Tuning a minibinder against a sigma factor sensor

The target was the sensor of ECF-type sigma factor from a Saprospiraceae bacterium, or possibly one domain of it.

Target sequence: MNTLNFNAKTILLFFMLFTSFFASAQNGDRKAQMKDKLKAQKVAFITTELELTEAESQKFWPVFNSYRDEIDELRATVDRKPNKDMTDKEAEDMMYAMLDAKSKEIDIQKKYIQKLKSAIPPRKIAQLFRLEKDFKEKVISNMKERRMGRKGGM

Starting binder: SEILELLMEELFFLIFIADEILSAPPVLPSISDDELEFLEEVLREAREMYNEIQDRIDNGEDLGEEGEELLEQIEEFIEDAEGDLDFIKAAKAQ

A model of the two together, with the target as the first chain:
Amino acid sequence: MNTLNFNAKTILLFFMLFTSFFASAQNGDRKAQMKDKLKAQKVAFITTELELTEAESQKFWPVFNSYRDEIDELRATVDRKPNKDMTDKEAEDMMYAMLDAKSKEIDIQKKYIQKLKSAIPPRKIAQLFRLEKDFKEKVISNMKERRMGRKGGM
Amino acid sequence: SEILELLMEELFFLIFIADEILSAPPVLPSISDDELEFLEEVLREAREMYNEIQDRIDNGEDLGEEGEELLEQIEEFIEDAEGDLDFIKAAKAQ
Repeated sequence: MNTLNFNAKTILLFFMLFTSFFASAQNGDRKAQMKDKLKAQKVAFITTELELTEAESQKFWPVFNSYRDEIDELRATVDRKPNKDMTDKEAEDMMYAMLDAKSKEIDIQKKYIQKLKSAIPPRKIAQLFRLEKDFKEKVISNMKERRMGRKGGM
Repeated sequence: SEILELLMEELFFLIFIADEILSAPPVLPSISDDELEFLEEVLREAREMYNEIQDRIDNGEDLGEEGEELLEQIEEFIEDAEGDLDFIKAAKAQ
């Protein structure tokens, strides 16, 4: 009797853990699909705004994607904000870590400017630094227009 | 700061997800229970991340003037989307 009772409780617990794990994994897959969608929209936007030729696009995208990967990896390693309870040593260590992270980001940017020069002219590289912000603004502007149109009855 | 930039990127991604769900044709309550649950999770995460970003700004971190304007527009969307979520939930409950 206790053995059957333990087995039923154990099976129920595994089912509850499995359903929670499956739901979390399913939402992770959805987020990955949405990230691909967003990336495709950004690719189209940048290609259009830079007027990339087919030859330029084939050289540009592998380099730019590597740049994004390195920046994203660097940013993922930084996780602290100041608080008034930290010791003087902890504060000093954090200040230099923040400066080191910023210095590394600048070094990555300089490296990829040089790599991008073999794919597109510097004029287009200069435009690129603004386009990621412009893309976000464009997407949000479109969201606002859709919602204003619905609520305004136009 | 690098952390603030990372949070802004993730917040932007979360509102993109919410907008994609909410931009489906407006046949309510045609949204599945599963999709509604996903929308709830995404909006909850977005609100929490907005609050973290705002807390960091209040404690002296600098997002820049353009970044703060973008954040304001994002919060407006979150508020509207939360209202849409409430409407959809009420409609499905009948």

All structures and binding outcomes here were predicted by computer, not measured.

The first candidate, Gly83Glu in the binder's third helix, probably bound less well than the starting design. Neither residue kept steady contact with the target, so the contacts did not explain why the binder docked differently. The starting design remained the incumbent, the best so far.

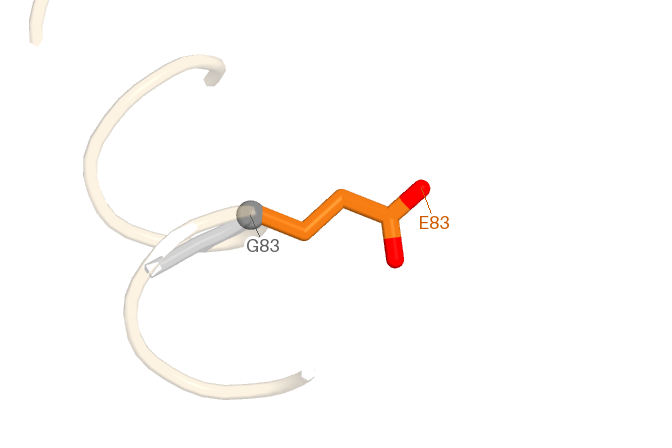
Gly83Glu with the old binder overlaid on the new placement (old side chain gray, new orange), with no target residue, blue in these close-ups, near enough to draw. Each close-up shows one of several predicted models, with close polar atoms joined by dashes; the text follows the consensus of the predictions, so the two can differ.

The Asp80Phe candidate's predicted affinity decreased. Asp80, also in the third helix, had formed salt bridges with the target's Arg147 and Lys151. Phenylalanine, with no charge to offer, found no lasting partner, and the binder settled in a different position.

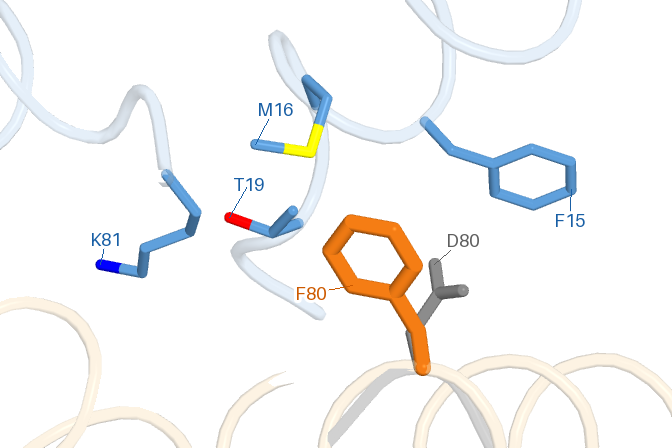
Asp80Phe, old binder overlaid, with target Phe15, Met16, Thr19 and Lys81.

When Leu6Met went into the first helix, predicted affinity fell. Leucine had only grazed the target's Arg75 and Ala76, and methionine grazed Arg150 instead. The binder shifted, separating its Phe16 from target Met34 and its Gln73 from target Ile140, which may have been the real cost.

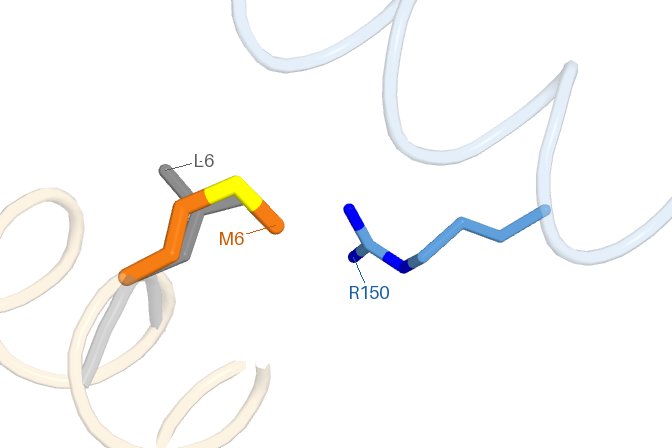
Leu6Met, old binder overlaid, with target Arg150.

With Phe13Leu, modelled binding went down sharply. The first-helix ring had rested against the target's Met34 and Lys31 and Lys35, whose long carbon stems can cradle a hydrophobic group. The smaller leucine ended up against target Leu38, Val139 and Met143 in a different docking arrangement.

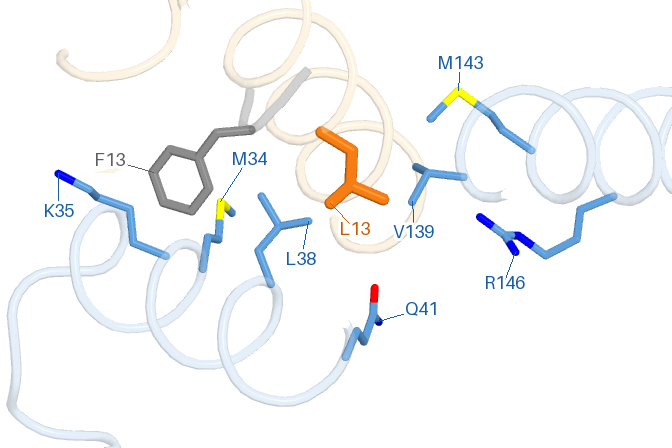
Phe13Leu with target Met34, Lys35, Leu38, Gln41, Val139, Met143 and Arg146.

The predicted effect of Phe16Val was a large loss against the incumbent. One helical turn further on, Phe16 had nestled among the target's Met34, Lys37, Leu38 and Gln41. Valine was probably too short to span that patch, though the complex was too uncertain to assign it contacts.

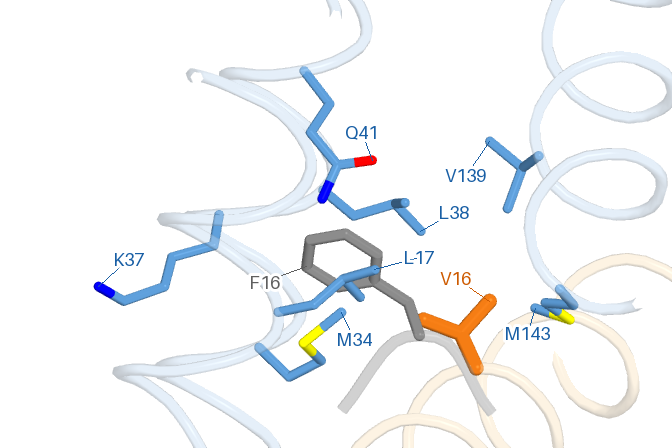
Phe16Val with target Leu17, Met34, Lys37, Leu38, Gln41, Val139 and Met143.

For Glu66Gln, in the third helix, binding probably deteriorated. Glutamate had formed a salt bridge with target Lys133, while the similarly sized but neutral glutamine made no steady contact. The binder moved, also losing salt bridges from its Asp34 to target Arg30 and its Asp80 to target Lys151. The charge seemed to help hold it in place.

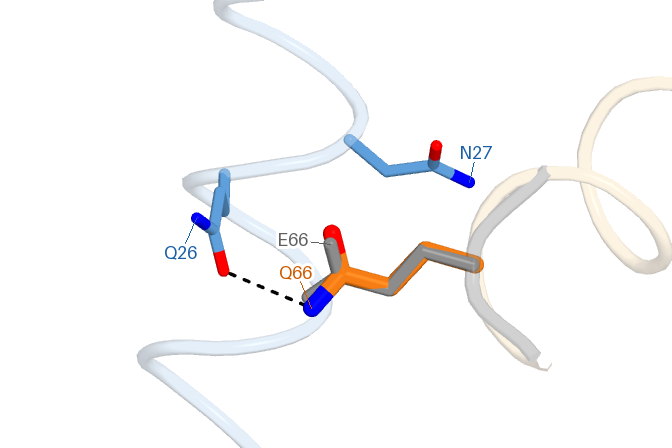
Glu66Gln, old binder overlaid, with target Gln26 and Asn27.

The Phe13Met candidate's computed affinity decreased steeply. Flexible methionine gave up the ring's contacts with target Lys31, Met34 and Lys35 and met Met143 in a rearranged complex. Hydrophobicity alone was apparently not enough.

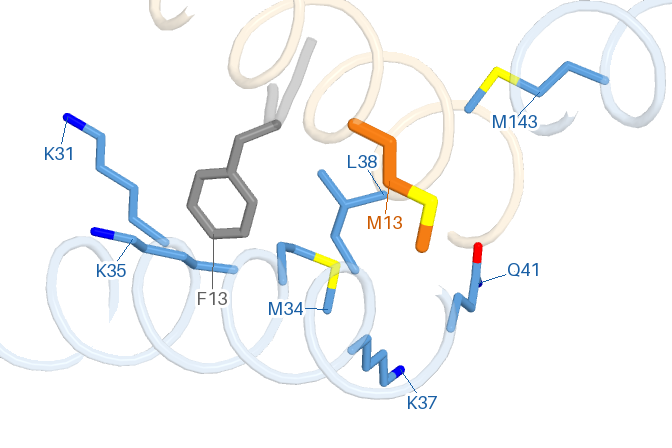
Phe13Met with target Lys31, Met34, Lys35, Lys37, Leu38, Gln41 and Met143.

When Glu20Gln entered the first helix, predicted affinity rose, and this candidate became the incumbent. Both side chains lay against target Met34, but the salt bridge to target Lys37 became a hydrogen bond. A neutral amide may have been easier to tuck beside a hydrophobic patch while still engaging the lysine.

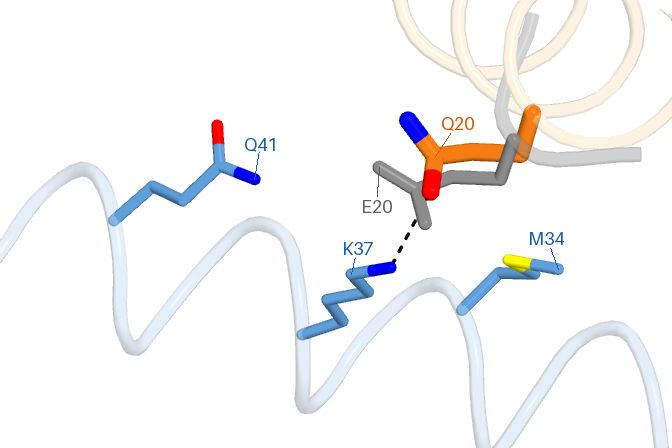
Glu20Gln with target Met34, Lys37 and Gln41.

With Phe13Trp added to the new incumbent, modelled binding went down. Tryptophan still reached target Lys31 and Lys35 but lost Met34, suggesting that the larger ring fitted less snugly. New contacts from the binder's Ile17 and Glu41 to target Lys31 did not make up the difference.

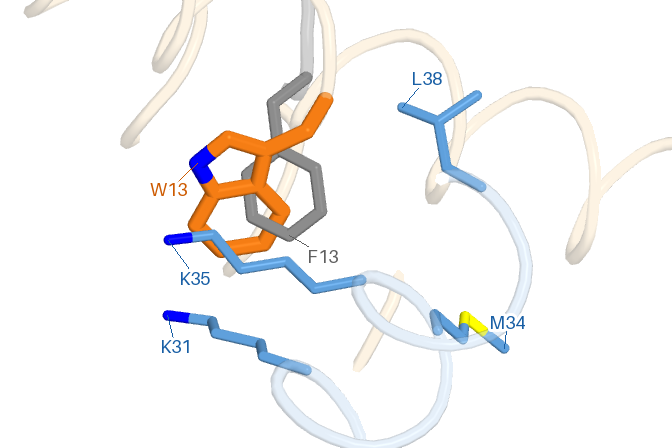
Phe13Trp with target Lys31, Met34, Lys35 and Leu38.

The effect of Pro26Trp, in the loop after the first helix, was weaker predicted binding. Neither residue steadily touched the target, and the binder's Glu76 even gained a salt bridge to target Lys144. The contacts left the loss unexplained.

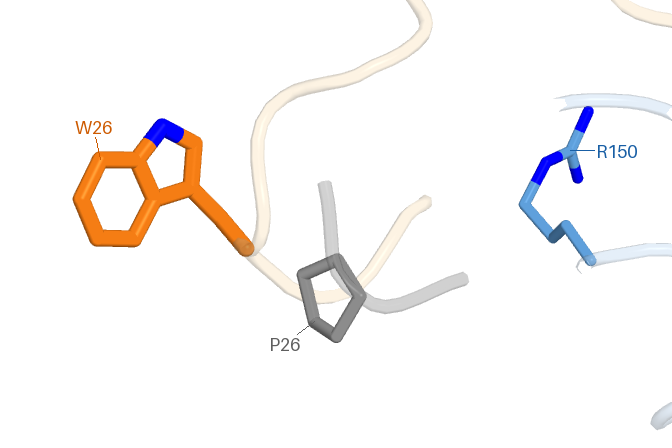
Pro26Trp with target Arg150.

For Pro26Lys, binding probably deteriorated a great deal. Lysine found no steady partner either, but the binder slid, pulling its Glu5, Phe12 and Phe13 off target Arg75, Leu38 and Lys31, respectively, while forming other contacts. Both swaps here hinted that proline's rigidity helped shape the loop.

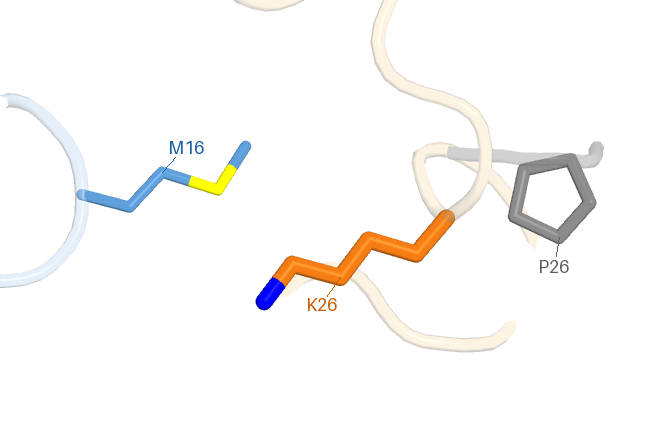
Pro26Lys, old binder overlaid, with target Met16.

The Phe16Met candidate's predicted affinity dropped far below the incumbent's. Methionine kept target Leu38 and Met143 and reached Val139, but let go of Met34, Lys37 and Gln41. The hydrogen bond from binder Gln20 to target Lys37 vanished too. A thin chain apparently could not cover what a broad ring had.

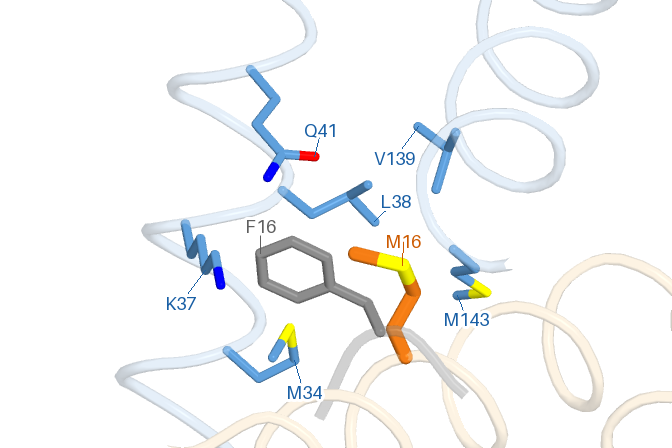
Phe16Met with target Met34, Lys37, Leu38, Gln41, Val139 and Met143.

When the swap was Phe16Asp, computed affinity fell heavily. The binder docked differently, with aspartate touching target Leu38 and forming a salt bridge to Lys35. That pairing seemed a poor trade for the ring's extensive nonpolar contact.

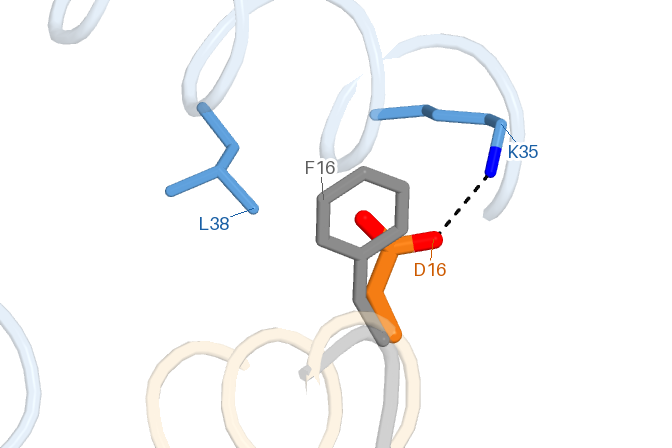
Phe16Asp, old binder overlaid, with target Lys35 and Leu38.

With Ile74Val in the third helix, modelled binding stayed about level, and the incumbent was kept. Isoleucine had leaned on target Ile140, which the shorter valine only brushed. Other binder residues also covered Ile140, perhaps making this contact expendable.

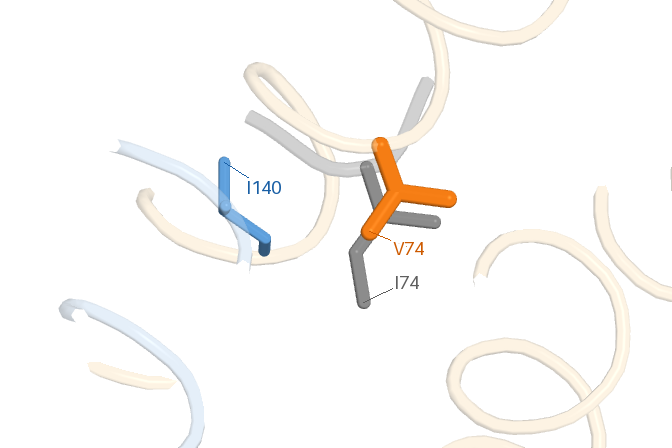
Ile74Val with target Ile140.

The predicted effect of Phe13Leu, now alongside Gln20, was binding comparable to the incumbent's, so it was not adopted. Leucine held target Met34 and Lys35, while binder Ile17 picked up target Lys31, which the ring had contacted. The same swap had fared far worse with Glu20, so Gln20 may have steadied the docking enough to tolerate it.

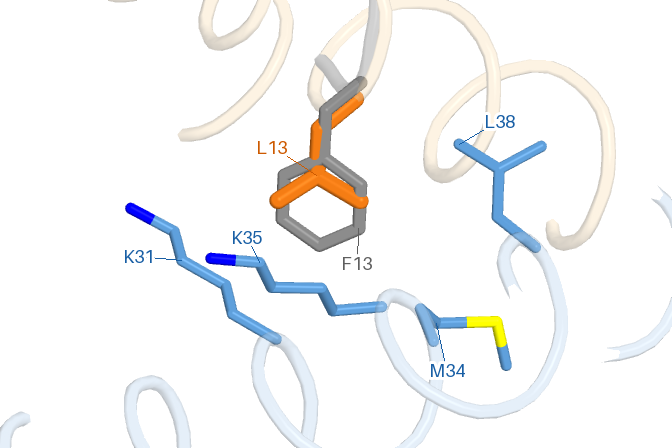
Phe13Leu in the Gln20 binder, with target Lys31, Met34, Lys35 and Leu38.

For Ile3Leu, near the start of the first helix, binding probably persisted about unchanged. Both isomers sat against Val78 in a target loop, which seemed indifferent to their branching. Ile3 stayed.

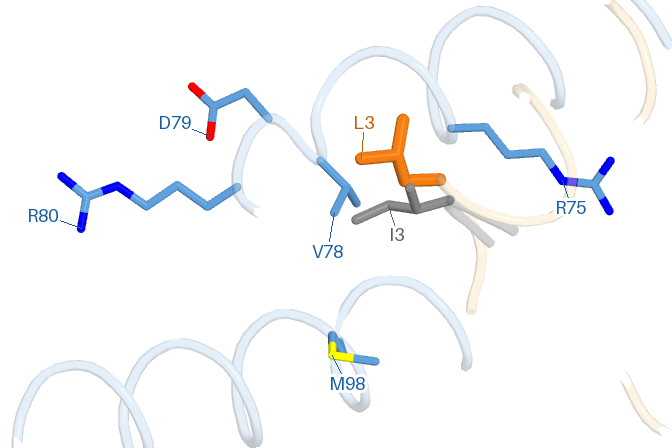
Ile3Leu with target Arg75, Val78, Asp79, Arg80 and Met98.

The Glu2Ile candidate's predicted affinity increased, making it the incumbent. Glutamate had touched target Arg75, Ala101 and Lys102, but lay near the like-charged Glu105. Isoleucine kept Arg75 and Ala101 and added the hydrophobic Val78 and Met98. Binder Ile3 also reached target Met98, and binder Glu5 formed a salt bridge with target Arg75, though it now approached Glu105 itself. The gain plausibly came from better nonpolar contact, perhaps helped by removing a charge at position 2.

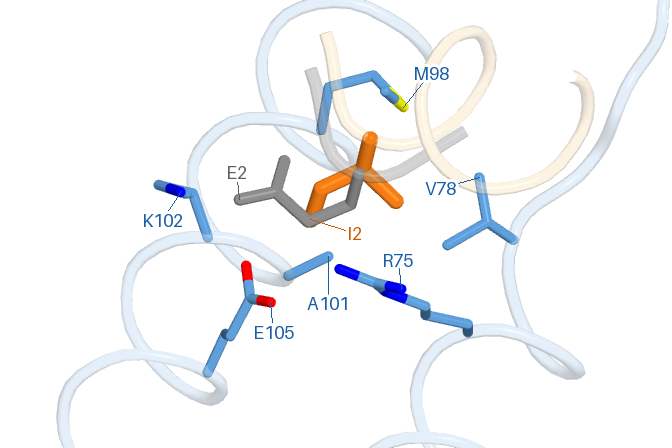
Glu2Ile with target Arg75, Val78, Met98, Ala101, Lys102 and Glu105.

When Met8Glu went into the first helix, predicted affinity fell. Neither residue had a steady target partner, so the effect was probably indirect. Some contacts formed elsewhere, but binder Ile2 lost target Ala101 and binder Ile3 lost target Val78. The swap was dropped.

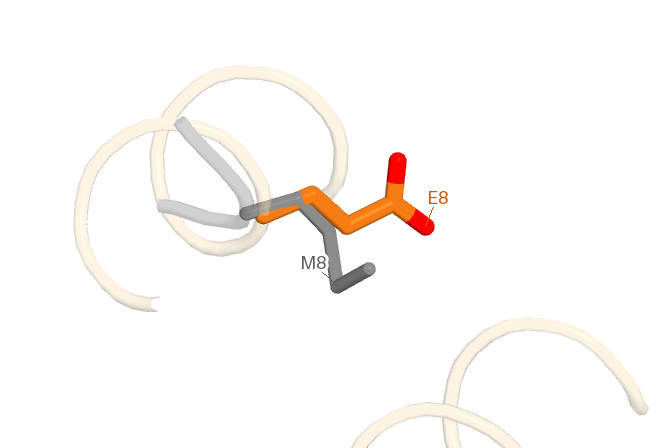
Met8Glu, with no target residue near enough to draw.

The best design overall carried Glu2Ile and Glu20Gln. It was predicted to bind better than the starting design, with a confidently modelled interface.

Final binder: SIILELLMEELFFLIFIADQILSAPPVLPSISDDELEFLEEVLREAREMYNEIQDRIDNGEDLGEEGEELLEQIEEFIEDAEGDLDFIKAAKAQ

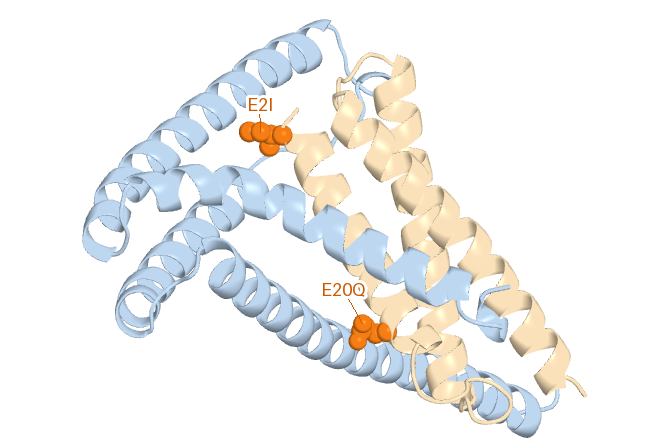
The final complex, target pale blue and binder pale orange, with the changed side chains as orange spheres.

The predictions favored a hydrophobic face on the binder's first helix, with Phe12, Phe13, Ile15, Phe16 and Ile17 covering the target surface around Met34, Leu38, Val139, Ile140 and Met143. Position 16 wanted its phenylalanine, since valine, methionine and aspartate all cost heavily. Phenylalanine was also safest at 13, where leucine was tolerated only with Gln20. Positions 2 and 3 suited aliphatic side chains against target Val78 and Met98, and position 20 preferred a neutral amide beside target Lys37. The third helix added cover for target Ile140 and Met143 through Leu70, Ile74 and Phe77, with room for valine at 74.

Around that core, the predictions favored keeping binder acids near the target's basic residues, notably Glu66 by Lys133 and Asp80 by Arg147. They argued against an acid at position 2, near target Glu105, and against treating residues with little or no target contact as free to change: every swap tried at binder Leu6, Met8, Pro26 and Gly83 lowered predicted binding.